Reading an antibody interface on a scallop angiopoietin-related protein

The antibody covers a surface made mostly of loops, edged by short stretches of helix, where aromatic and other nonpolar side chains lie among acidic and polar ones. It belongs to angiopoietin-related protein 7-like from Pectinidae, the scallops, and the sequence may represent just one domain.

Target sequence: MDGGWTVSVCDMDGGWTIIQQRLAGFTEFDQTWMNYKLGFGKPYEADFWLGNENIWRLTNAAGIQKPYTLRVELTSAEGETRFAEYGYFRIEDEYNGYRLVIGNYSGNAGDAMQTQNGTKFSTGNYDHAMIMNSNCALDRSGGWWFTDCNHANLNGAYKPGSGHNGIFWDTWKEAIDSIKEVRMMIRRGD

Starting antibody Fv: VH: QVQLVQSGAEVKKPGASVKVSCKASGYTFTSSVIHWVRQAPGQGLEWMGWINPRNGKTNFAQIFQGRVTLTRDTSISTAYMDLNRLKSDDTAVYYCARQQKPPGTDGGLVMDVWGAGTTVTVSS VL: DIQMTQSPSSLSASVGDRVTITCQASQDIAFMLNWYQQQPGKAPKLLIYDADNLYTGVPSRFSGSGSGTDFTFTISSLQPEDIGTYYCQQMYNYYTFGGGTKLEIK

Every structure and every shift in binding here comes from computation, not experiment. Antibody residues are marked HC (heavy chain) or LC (light chain) and numbered sequentially along each; unmarked residues are the target's. Each design is compared with the incumbent, the best so far, initially the starting antibody.

What does LC Y92R do? LC Tyr92, in CDR-L3, lies against Trp33, Met34 and Glu94, hydrogen-bonds to Lys37 and Glu94, and bonds to Asn125 through its backbone. The design is predicted to bind far worse, and no reliable pose emerges. Arginine may be a poor fit because it brings positive charge near Lys37 and a nonpolar patch.

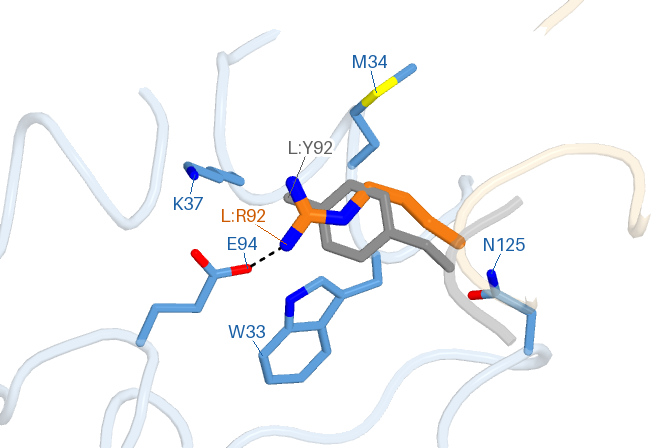
LC Y92R near Trp33, Met34, Lys37 and Glu94, with the old side chain gray, the new one orange and target residues blue. These views use one predicted model apiece and draw its polar contacts as dashes; the text counts only contacts that most of the models share.

How does HC G107D fare, in CDR-H3, where the glycine only grazes Asp127 and His128? Predicted affinity decreases. The complex cannot be modelled with confidence, but an acid near Asp127 could be repelled, and the loop may need glycine's flexibility.

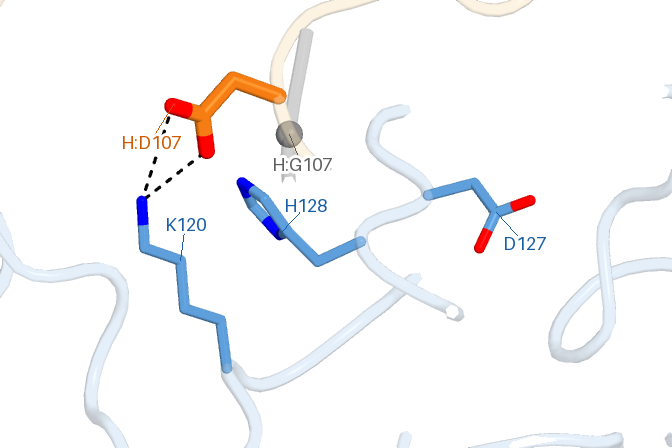
HC G107D with Lys120, Asp127 and His128.

What about LC Y92I, which replaces the ring resting on Trp33 and Met34 with a branched hydrocarbon? It is expected to hurt greatly. With no dependable pose to inspect, the cause is unclear.

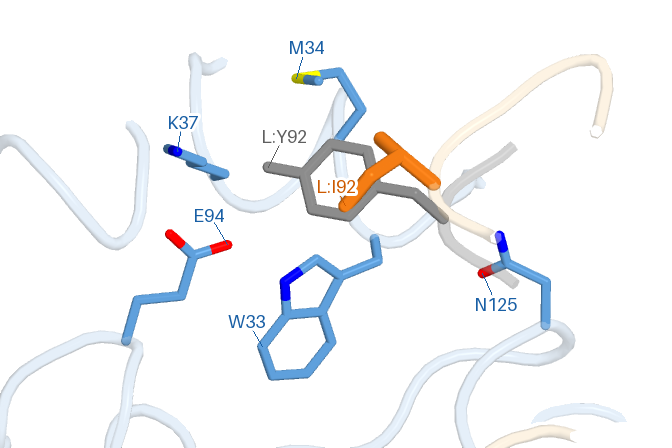
LC Y92I beside Trp33, Met34, Lys37 and Glu94.

And LC Y92G, which removes that side chain along with its bonds to Lys37 and Glu94? Predicted binding is about the same, and the incumbent stays. The backbone bond to Asn125 survives and LC Asn93 gains a hydrogen bond to Asn35, while LC Ala30 and LC Ser67 lose contact with Tyr95. The tyrosine seems dispensable, so its loss alone cannot explain the arginine and isoleucine results.

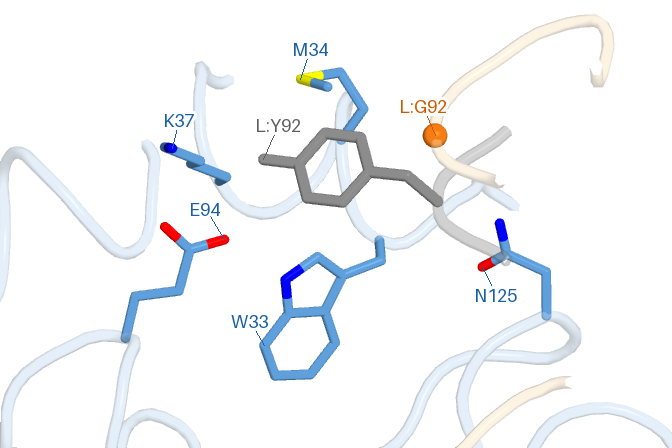
LC Y92G with Trp33, Met34 and Asn125.

What happens with LC M91Q, at a CDR-L3 methionine that hardly reaches Asn125 and Tyr126? The substitution is predicted to improve binding and enters the incumbent. LC Gln91 hydrogen-bonds to Asn125 through its backbone and rests against Tyr126, while HC Leu109 gains contact with Asp127 and Asn135. A polar amide probably suits this loop better than methionine, even though LC Asp28 now sits close to the similarly charged Glu94.

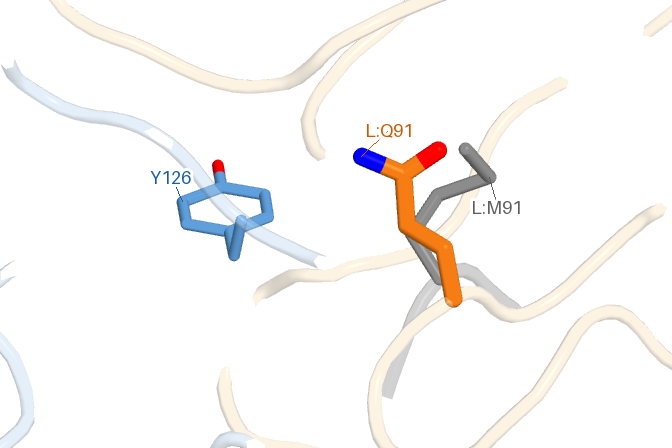
LC M91Q next to Tyr126.

Does LC N93D matter, given that this CDR-L3 asparagine hydrogen-bonds to Thr32 and touches Thr32 and Met34? Predicted affinity hardly moves, and the incumbent stands. Aspartate keeps the hydrogen bond and the Met34 contact amid small shifts nearby, probably because it has nearly the same shape.

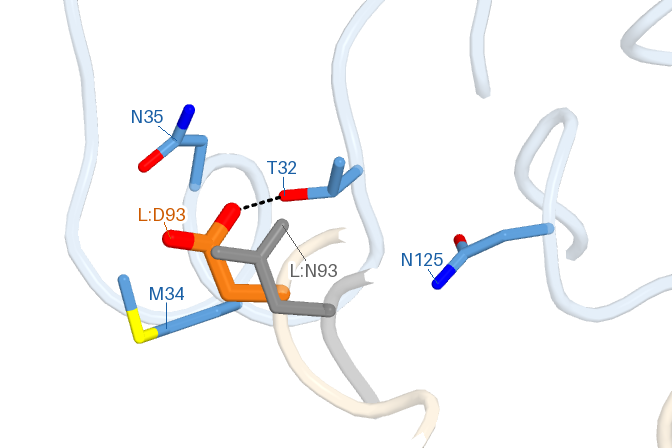
LC N93D with Thr32, Met34 and Asn35.

What comes of HC P103E, at a CDR-H3 proline that just brushes Met132? No real change in binding is expected, and it is not kept. Glutamate is equally remote from Met132, suggesting that this position contributes little.

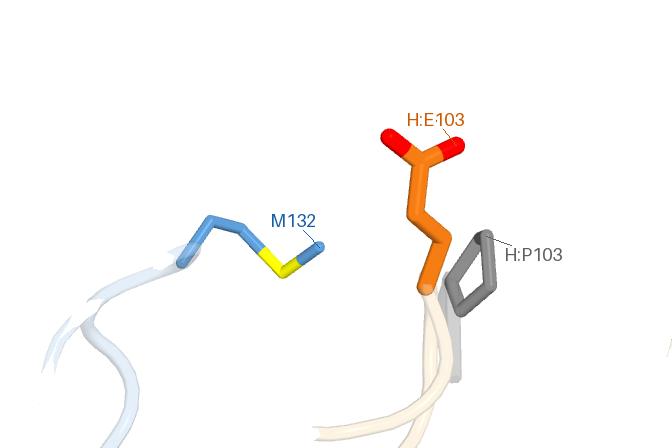
HC P103E near Met132.

How about HC G108Q, where the CDR-H3 glycine's backbone hydrogen-bonds to Tyr126? This design is expected to be a weaker binder. Glutamine leans on Tyr126 and bonds to the backbone of Asp127, but the original bond disappears, as does the contact between LC Gln91 and Tyr126. The added side chain seems to displace more useful interactions.

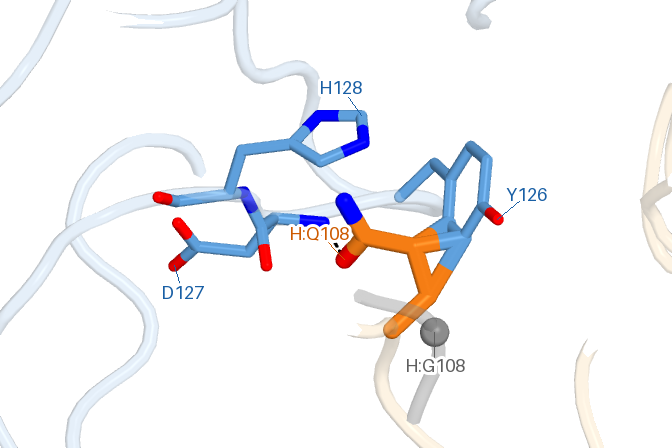
HC G108Q with Tyr126, Asp127 and His128.

What does LC Y92R do with LC Gln91 beside it, the tyrosine still touching Trp33, Met34, Lys37 and Glu94? Predicted affinity decreases sharply. Again there is no trustworthy pose, consistent with a long cation being unwelcome here.

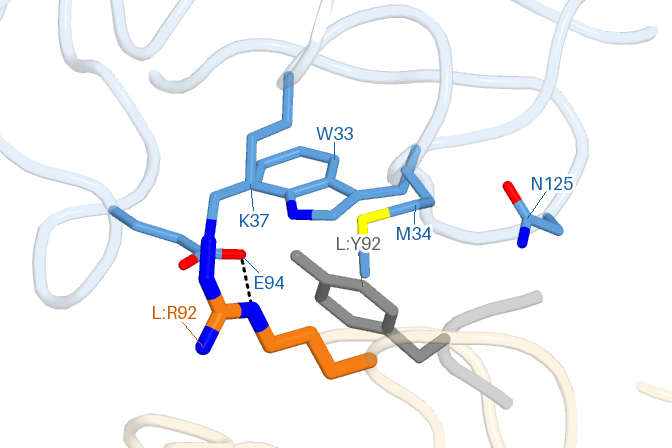
LC Y92R among Trp33, Met34, Lys37 and Glu94.

What follows from HC D106G, at a CDR-H3 aspartate that forms a salt bridge with Lys120 and lies against Met130? The design is predicted to bind far better and becomes the incumbent. The glycine itself scarcely meets Asp127 and His128, but HC Lys101 and the backbone of HC Gly107 both gain hydrogen bonds to the Asp127 backbone. HC Leu109 picks up Asn125 and leaves Asn135. Giving up the salt bridge plausibly frees the loop to settle against the target, and it removes a negative charge from the vicinity of Asp127.

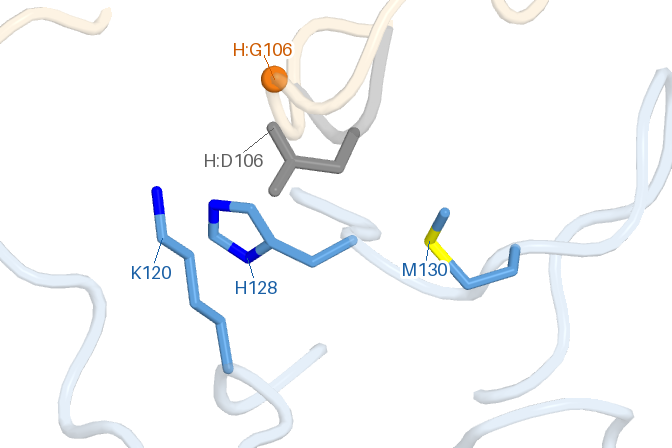
HC D106G with Lys120, His128 and Met130.

What is the effect of LC D28E, lengthening a CDR-L1 acid that touches and hydrogen-bonds to Tyr95? Predicted binding stays roughly level, so the aspartate remains. Glutamate makes almost no contact with Tyr95, which suggests that this bond matters little.

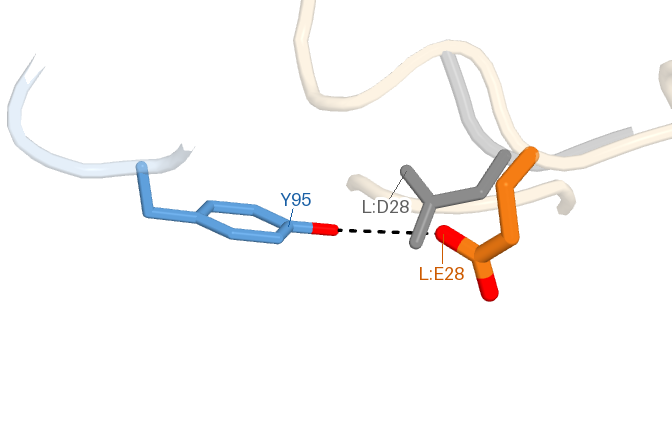
LC D28E beside Tyr95.

Where does HC K101R lead? This CDR-H3 lysine hydrogen-bonds to the backbones of Asp127 and Ala129 and forms a salt bridge with Asp127. The substitution is predicted to impair binding severely. Arginine retains both backbone bonds and touches His128, but loses the salt bridge. Its broad, flat tip may be unable to satisfy all the partners that lysine's compact amine reaches.

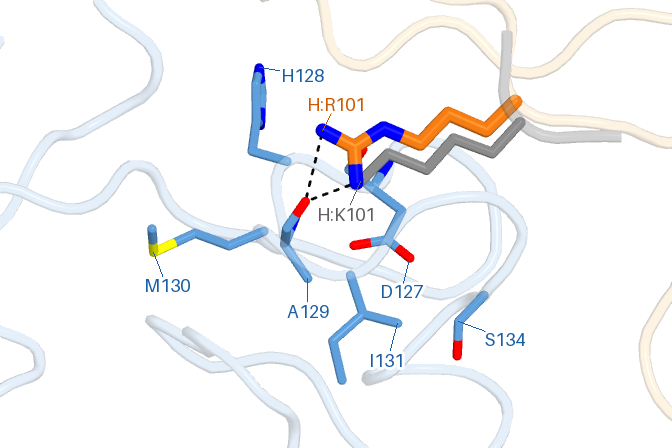
HC K101R with Asp127, His128 and Ala129.

How does LC Y92I fare in the present incumbent, where the tyrosine still lies on Trp33 and Met34 and bonds to Lys37 and Glu94? Predicted affinity is essentially unchanged, and the tyrosine is retained. Isoleucine keeps the Trp33 and Met34 contacts, and its backbone bonds to Met34 and Asn125. A few contacts appear elsewhere, while two hydrogen bonds to Tyr95 vanish. The contacts do not explain the contrast with the earlier isoleucine design, though the intervening substitutions may make the interface more forgiving.

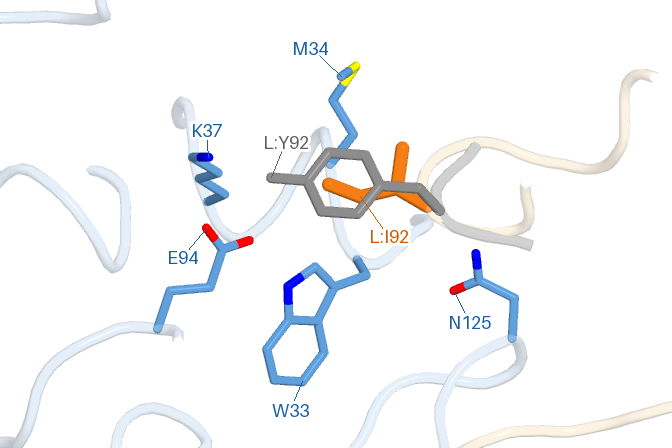
LC Y92I with Trp33, Met34 and Asn125.

What about LC F31A, trimming a CDR-L1 ring that sits against Tyr95? It is predicted to bind worse. Alanine leaves Tyr95 and only skims Tyr126. Contacts from LC Asp50 to Tyr126 and HC Leu109 to Asp127 are lost, along with the LC Gly68 backbone bond to Tyr95. The ring probably helps seat its neighbors as well as itself.

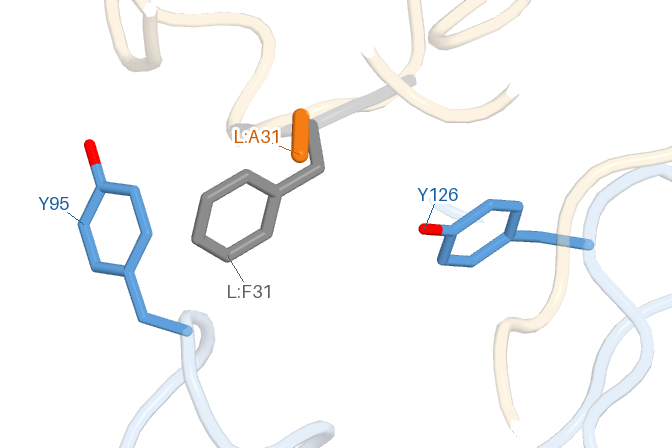
LC F31A with Tyr95 and Tyr126.

And LC N93D in this background, where the asparagine bonds to Thr32 and touches Met34? It is expected neither to help nor to hurt appreciably, and is set aside. Both contacts persist, and HC Lys57 gains packing against Asp30. The site appears to accept either amide or acid.

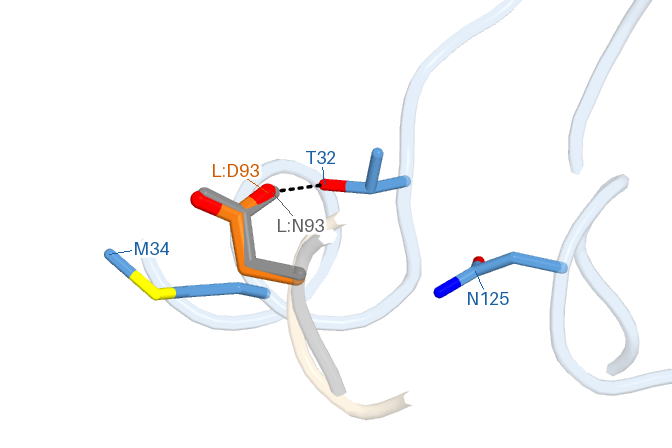
LC N93D beside Thr32, Met34 and Asn125.

The best design overall carries LC M91Q/HC D106G. It is predicted to bind far better than the starting antibody, and its interface is modelled with confidence.

Final sequence: VH: QVQLVQSGAEVKKPGASVKVSCKASGYTFTSSVIHWVRQAPGQGLEWMGWINPRNGKTNFAQIFQGRVTLTRDTSISTAYMDLNRLKSDDTAVYYCARQQKPPGTGGGLVMDVWGAGTTVTVSS VL: DIQMTQSPSSLSASVGDRVTITCQASQDIAFMLNWYQQQPGKAPKLLIYDADNLYTGVPSRFSGSGSGTDFTFTISSLQPEDIGTYYCQQQYNYYTFGGGTKLEIK

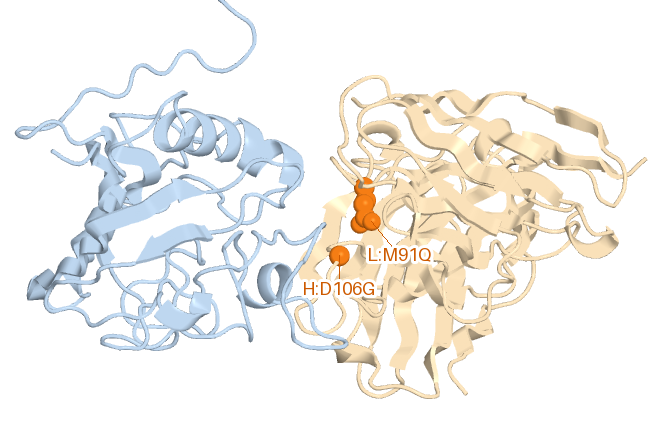
The whole final complex, with the target pale blue, the antibody pale orange and side chains that differ from the start as orange spheres.

What, then, does this target want? The predictions favor a close fit to the loop from Asn125 to Ala129, with many hydrogen bonds involving backbone atoms. That means lysine at HC 101, glycine at HC 106, 107 and 108, and glutamine at LC 91, whose amide reaches the Asn125 backbone in the final model. They also favor an aromatic ring at LC 31 against Tyr95. The modelled salt bridges from HC Arg54 to Asp139 and HC Lys57 to Asp30, and the packing of HC Trp50 on Leu138 and LC Met32 on Trp33 and Tyr126, complete the interface but remain untested.

The predictions argue against arginine at HC 101 or LC 92, acids at HC 106 or 107, a bulky side chain at HC 108 and a small one at LC 31. LC 28, LC 93 and HC 103 tolerate the substitutions tried. At LC 92, tyrosine is the consistent choice, although glycine is tolerated in the starting antibody and isoleucine only in the later background.